# Shaping a minibinder against an HD domain protein

The target is an HD domain-containing protein from Bacillota, and the sequence here may be just one domain of it. The site is a mostly helical surface where hydrophobic and aromatic side chains lie among charged ones.

Target sequence: MAAWQRVIDLFRFKLRKDDRQLAESYLEEAGLFLFNQMSYADQKHAVNVGRYLLSDKIDTTGADLKLLIKAALLHDVGKVKGEIAWWNRIIVGVIRRFFPKLRQKRAKRGEAGLGHALYVDLSHPDRGAYMAQSLGIDPTVVSLIKHHHDPLNEQASLELALLQIADAKS

Starting minibinder, 76 residues: MSEYAGLSFEELVRRAKRALKEGDAEELRRLQPFLNEEFLRRYRAGEVSKEDAADFPQILVSTFEEEERRAREAAQ

Modelled complex:
């Protein structure tokens, strides 16, 4: 997904009805609670990833599509709403894409600022997996959340590979 | 029976918020299973206030971060 589309989404305040319906059709109570705690921009991104996986632009034959869509909707839940200022989200996106070693070097857990934003970006798969597991989300979905930024290897599931493709295209 | 098993949701939340402010990682770890179970029960019943619903993700994240800190220190 292009970085400026994420910037535009930061200024929108609620999901459209059809986007909300998609999330509600795949997520039960705990999952929907977690989804609703993300920012609007992150909710919209998650829905876009799910829509890509449901589209004719990608072949999902052989995947457990219900689990995959749940993972798409929940993969960024480790980004807690309000924790990171919107300008830092833009800067973090640029650093992640073009200067990934700088991200690891400058990430620093704290109360605010760019260092904390980089820390959240680096850690959100593990944070999200912990949150989902704590609330009883299906372990397969938890694993997909945990690993959605991991380099793919020969042992990676079809679902993980599809999730990463969709995340990159959205 | 654990001291946490008899506590109300409101008391569990209050203790978690206090432990966060005080940096009491061990208290957060001990509270977590009881708080999570009680939160889900009340959330399903529609009994969680907007304030508590907004605070709960941060409690989970802070507990995760404390567990990671402890794991890092134990590996030294």
């Amino acid at each position: 997904m292009a970085a400026w589309q994420r910037v535009i989404d930061l200024f929108r305040f609620k999901l459209r009805k059809d986007d909300r319906q998609l999330a509600e059709s795949y997520l039960e109570e705990a999952g929907l609670f977690l989804f609703n705690q993300m920012s609007y921009a992150d909710q919209k991104h998650a829905v876009n990833v799910g829509r890509y996986l449901l589209s004719d632009k990608i072949d999902t034959t052989g995947a457990d599509l219900k689990l995959l869509i749940k993972a798409a909707l929940l993969h960024d839940v480790g980004k807690v709403k309000g924790e990171i200022a919107w300008w830092n989200r833009i800067i973090v996106g640029v650093i992640r894409r073009f200067f990934p070693k700088l991200r690891q070097k400058r990430a620093k857990r704290g109360e605010a600022g760019l260092g904390h934003a980089l820390y959240v970006d680096l850690s959100h798969p593990d944070r999200g997996a912990y949150m989902a597991q704590s609330l009883g989300i299906d372990p397969t979905v938890v694993s997909l959340i945990k690993h959605h930024h991991d380099p793919l290897n020969e042992q990676a599931s079809l679902e993980l590979a599809l999730l990463q493709i969709a995340d990159a295209k959205s | 029976m654990s001291e946490y098993a008899g506590l109300s949701f409101e008391e569990l939340v209050r203790r978690a918020k206090r432990a966060l402010k005080e940096g009491d990682a061990e208290e957060l770890r001990r509270l977590q299973p009881f708080l999570n179970e009680e939160f889900l029960r009340r959330y399903r019943a529609g009994e969680v206030s907007k304030e508590d619903a907004a605070d709960f993700p941060q409690i989970l994240v802070s507990t995760f971060e404390e567990e990671e800190r402890r794991a890092r220190e134990a590996a030294q």

Nothing here is measured in a lab: structures and outcomes alike are computed predictions. The binder meets the site with its second and third helices, and each step makes one or more replacements in the running best.

## Around the target's Val80, Arg127 and Glu29

For predicted binding, is P57T an upgrade or a downgrade? A large upgrade, and it becomes the running best. In the binder's third helix, Pro57 rests against the target's Phe33, Gln37 and Val80, while threonine keeps only Val80. The binder shifts, and its Gln32 and Glu65 lose polar contacts, so the contacts don't explain the gain. Removing proline's backbone constraint may let the helix settle better.

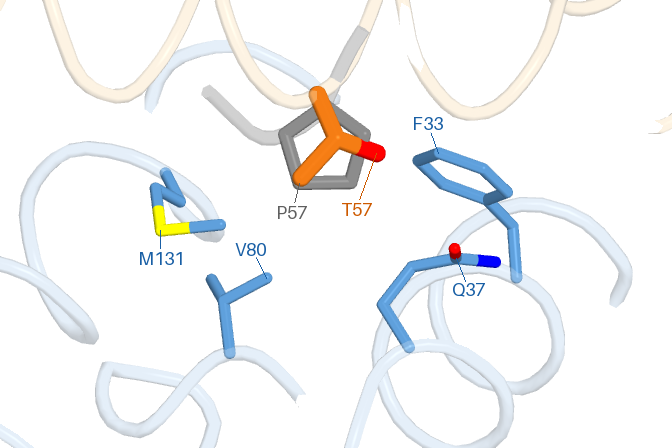
P57T, with the old side chain in gray, the new one in orange, and the target's Phe33, Gln37, Val80 and Met131 in blue. Here and below, any dashes link polar atoms that lie close in one sampled model; the description keeps to bonds found in a majority of the models.

Does modelled binding get worse or better with Y43F+V61R? Much worse, so both are dropped. In the second helix, Phe43 lacks the hydroxyl that hydrogen-bonds to the target's Asn36. In the third, Arg61 gives up valine's contact with the target's Met131 and brings a positive charge close to its Arg127. The pose shifts, and either replacement could be responsible.

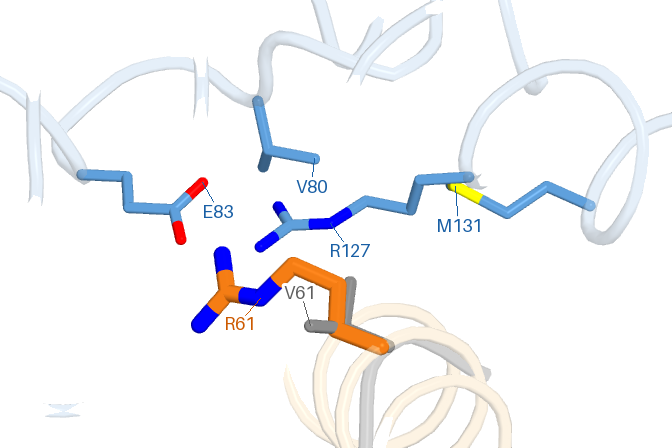
V61R beside the target's Val80, Glu83, Arg127 and Met131.

Would R44K be a gain or a loss for predicted binding? Neither one, and the running best stands. Lysine still lies against the target's Glu29 but lacks arginine's salt bridge to it, which suggests that this bridge from the second helix adds little.

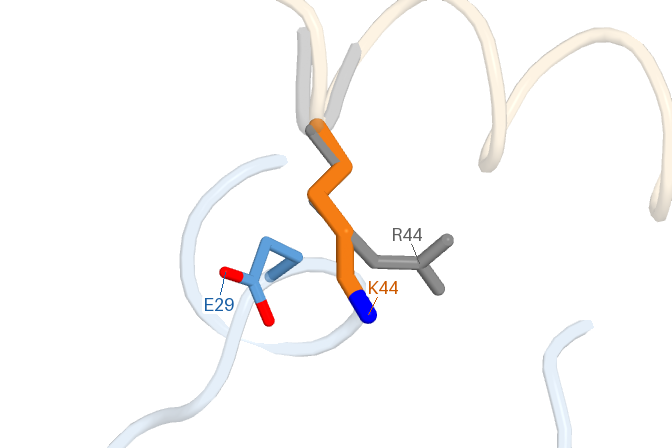
R44K beside the target's Glu29.

What would you expect V61E to do to binding strength? The prediction is a sharp weakening, so valine stays. Val61 nestles against the target's Arg127 and Met131, whereas the variant cannot be placed reliably. Glutamate might look like a partner for that arginine, but partly burying a charge may cost more than the pairing returns.

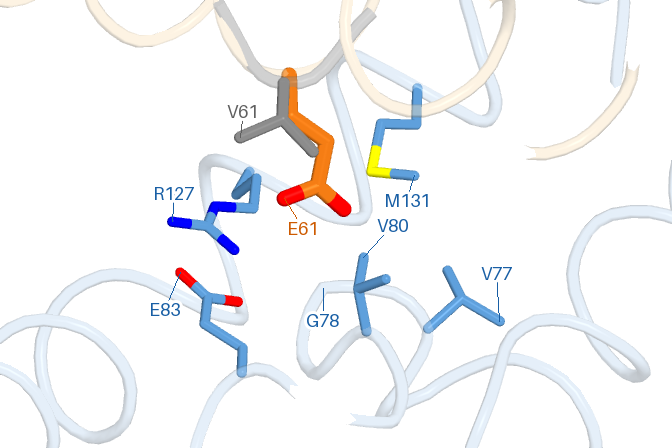
V61E laid onto the earlier design's pose, near the target's Val80, Glu83, Arg127 and Met131.

## From the target's Tyr130 helix to its Phe33 helix

Is L40V+F64Y a computed upgrade or downgrade? A large downgrade, and neither is kept. The binder's Leu40 reaches from the second helix to the target's Ala30 and Leu135, but the shorter valine only grazes Leu135. On the third helix, Tyr64 retains phenylalanine's contacts with the target's Asp126, Arg127 and Tyr130, though the binder shifts. Lost hydrophobic packing is a plausible cause, as is a poorly accommodated hydroxyl.

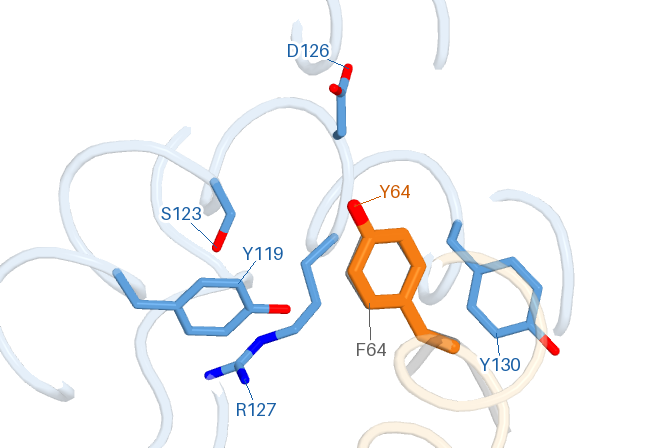
F64Y among the target's Tyr119, Ser123, Asp126, Arg127 and Tyr130.

Does predicted binding get worse or better with R44K+V61M+S62D+T63A? Better, and all four enter the running best. Met61 trades the target's Met131 for Val80 while staying on Arg127. Ala63 settles against the target's Tyr130, which threonine only brushes. Lys44 again forgoes the salt bridge, and position 62 has no lasting contact before or after.

As the binder moves, its Glu65 regains a salt bridge to the target's Arg109 and a hydrogen bond to Tyr119, and its Glu67 meets the target's Tyr130. The third helix may be seated better, but no single replacement can take the credit.

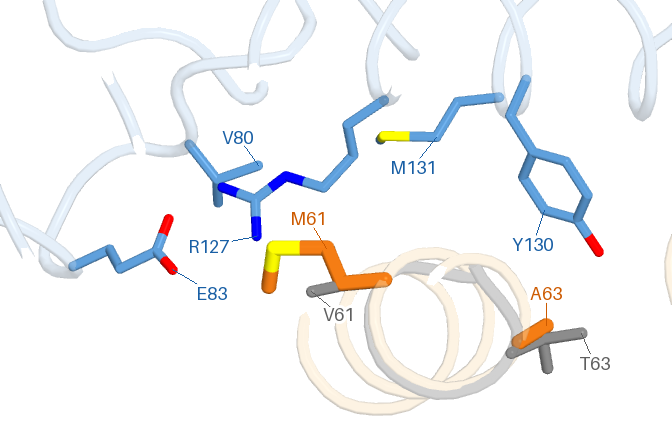
V61M and T63A with the target's Val80, Glu83, Arg127, Tyr130 and Met131.

Would K44D be a gain or a loss for modelled binding? A large loss, so lysine remains. Both side chains touch the target's Glu29, but aspartate sets one negative charge beside another. The binder's Glu65 also stops resting against the target's Tyr119. Repulsion is the likely problem: position 44 can apparently spare a salt bridge but cannot take this charge reversal.

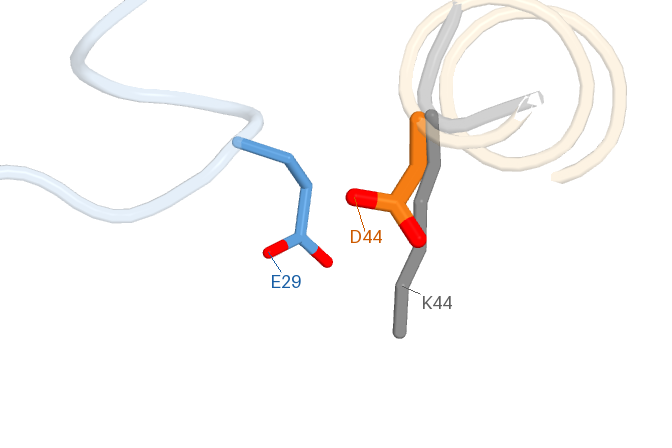
K44D next to the target's Glu29.

What should A53G do to predicted binding, if anything? Probably nothing, and alanine stays. Either residue at this spot in the third helix only skims the target's Phe33 and Gln37, so the methyl group seems to contribute little.

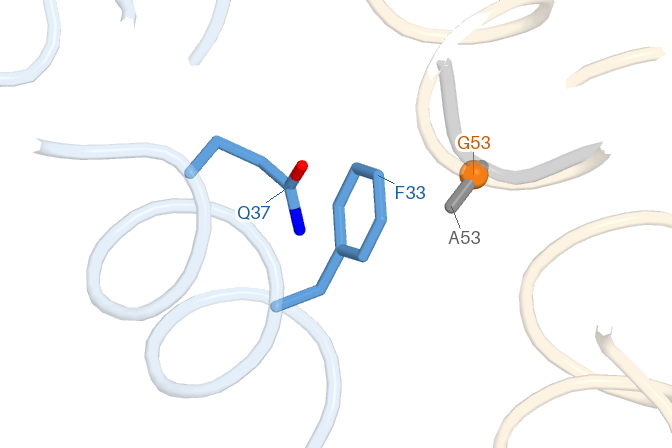
A53G near the target's Phe33 and Gln37.

## Along the target's Arg109, Tyr119 and Arg127

For computed binding, is D55E+E65A an upgrade or a downgrade? An upgrade, and both third-helix replacements carry forward. Position 55 has no stable target contact either way. Ala65 still touches the target's Arg109, but gives up the salt bridge to it and all contact with Tyr119. The binder's Glu68 now leans on that tyrosine and hydrogen-bonds to it. This handover may help, though the two replacements are not tested separately.

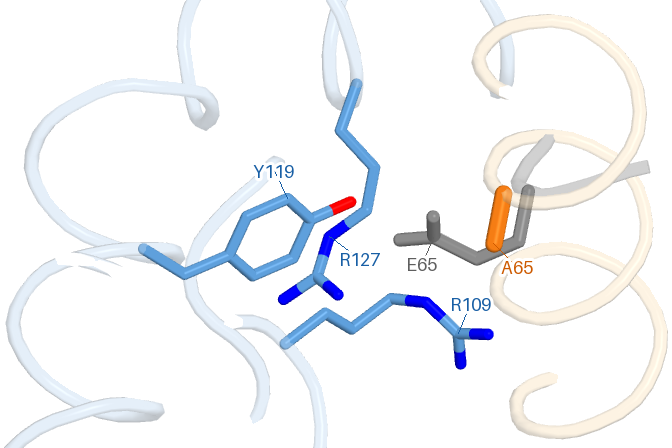
E65A with the target's Arg109, Tyr119 and Arg127.

Is binding predicted to get worse or better with F39W+A65Y? Most likely neither, so the running best is unchanged. In the second helix, Trp39 meets the target's Phe33 as phenylalanine does, and Tyr65 touches the target's Arg109 as alanine does. The larger side chains find no new partners, while the binder's Glu68 loses its packing against the target's Tyr119.

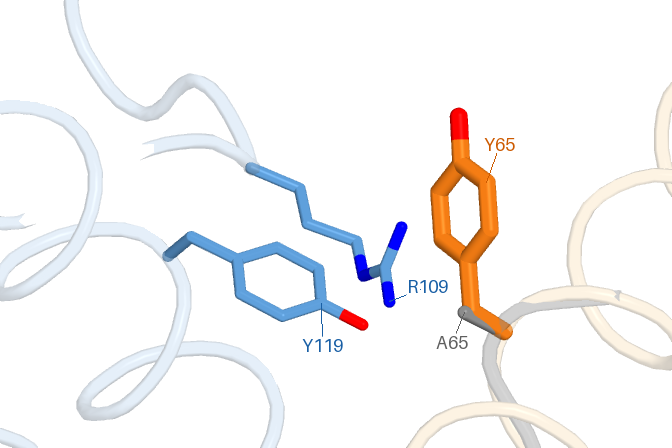
A65Y beside the target's Arg109 and Tyr119.

Would M61V+A74E be a predicted gain or loss? Neither one, and the pair is left behind. Val61 keeps the target's Arg127 but no longer reaches Val80, and position 74, near the end of the third helix, has no consistent contact in either form. Both uncharged, hydrophobic options at position 61 appear acceptable.

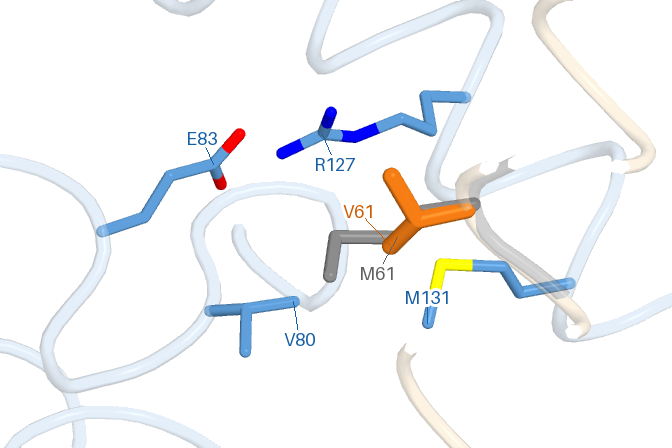
M61V among the target's Val80, Glu83, Arg127 and Met131.

## The surface around the target's Met131, Phe33 and Tyr130

What would you expect from L60Y+E68Y? Weaker predicted binding, so neither is adopted. In the third helix, Leu60 sits on the target's Met131, whereas tyrosine meets Ser134 instead. Tyr68 touches the target's Tyr119 and Ser123 without glutamate's hydrogen bond. The binder's Phe64 also gains Ser123, but its Leu40 and Tyr43 lose the target's Leu135 and Glu29, respectively. The added bulk may be nudging the second helix away.

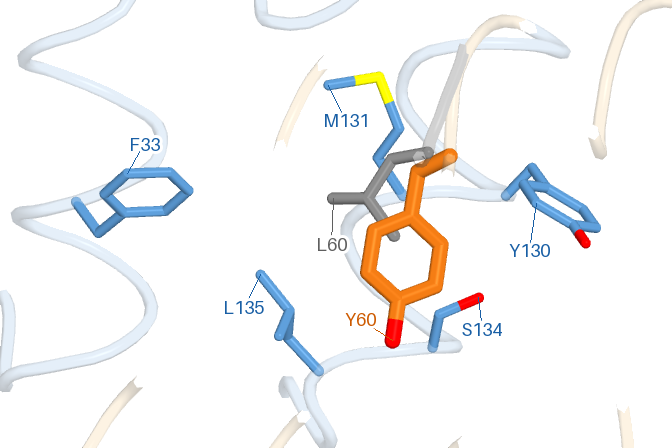
L60Y with the target's Phe33, Tyr130, Met131, Ser134 and Leu135.

Is F39L+F56M an upgrade or a downgrade for modelled binding? A large downgrade, and both phenylalanines stay. The binder's Phe39 and Phe56 converge from separate helices on the target's Phe33, with Phe56 also reaching the target's Leu135. The variant has no dependable bound arrangement. Leucine and methionine are hydrophobic too, so the flat shape of at least one ring probably matters.

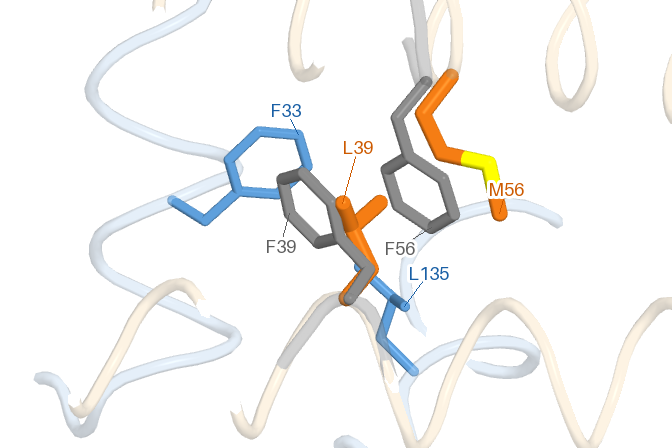
F56M and F39L laid onto the earlier design's pose, beside the target's Phe33 and Leu135.

Does computed binding get worse or better with L60F+E68M? Much worse, and the running best holds. Phe60 spreads beyond the target's Met131 to Tyr130, Ser134 and Leu135, while Met68 loses glutamate's hold on the target's Tyr119. The binder's Tyr43 and Glu67 also lose their packing on the target's Glu29 and Tyr130. Crowding, the missing hydrogen bond, or both could be at fault.

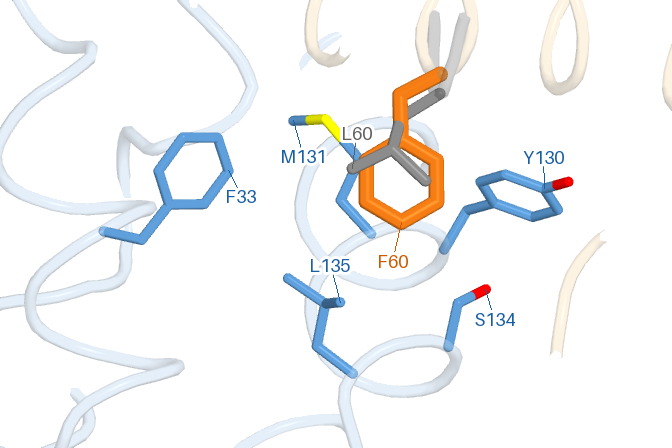
L60F among the target's Phe33, Tyr130, Met131, Ser134 and Leu135.

Would F64L+A65V be a gain or a loss for predicted binding? A large loss, so both are discarded. Leu64 keeps the target's Arg127 and Tyr130 but loses Asp126, and Val65 keeps alanine's contact with the target's Arg109. The binder's Tyr43 and Glu67 lose the same packing as in the previous step, and its Glu68 no longer hydrogen-bonds to the target's Tyr119. The ring at 64 may brace the interface, although valine, a relatively poor helix former, could share the blame.

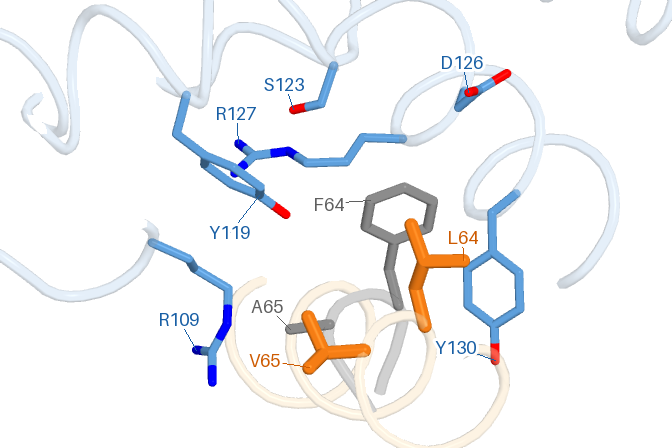
F64L and A65V with the target's Arg109, Tyr119, Asp126, Arg127 and Tyr130.

## The whole interface

The overall best design carries R44K+D55E+P57T+V61M+S62D+T63A+E65A. It is predicted to bind far better than the start, with a confidently modelled interface.

Final sequence: MSEYAGLSFEELVRRAKRALKEGDAEELRRLQPFLNEEFLRRYKAGEVSKEDAAEFTQILMDAFAEEERRAREAAQ

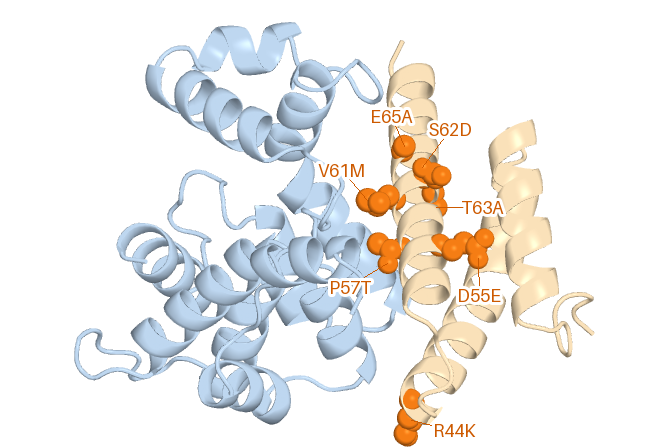
The final complex, with the target in pale blue, the binder in pale orange, and side chains that differ from the start as orange spheres.

The predictions favor a hydrophobic center: aromatic rings at binder positions 39, 43 and 56 around the target's Phe33, leucines at 40 and 60 against its Leu135 and Met131, and phenylalanine at 64 across its Asp126, Arg127 and Tyr130. They prefer threonine to proline at 57, the only gain traced to a single replacement, and accept methionine or valine at 61. Alanine serves at 63 and 65.

Among the polar contacts, the favored design has hydrogen bonds from the binder's Tyr43 to the target's Asn36, from its Glu68 to the target's Tyr119, and from its own Asn36 to the backbone of the target's Ser134. Either lysine or arginine at 44 suits the target's Glu29.

The clearest things to avoid are aspartate at 44 and glutamate at 61. On the less certain evidence of paired replacements, the predictions also disfavor arginine at 61, a shorter side chain at 40, a ring at 60, tyrosine or leucine at 64, removing the rings at 39 and 56 together, and giving up the hydrogen bonds at 43 or 68.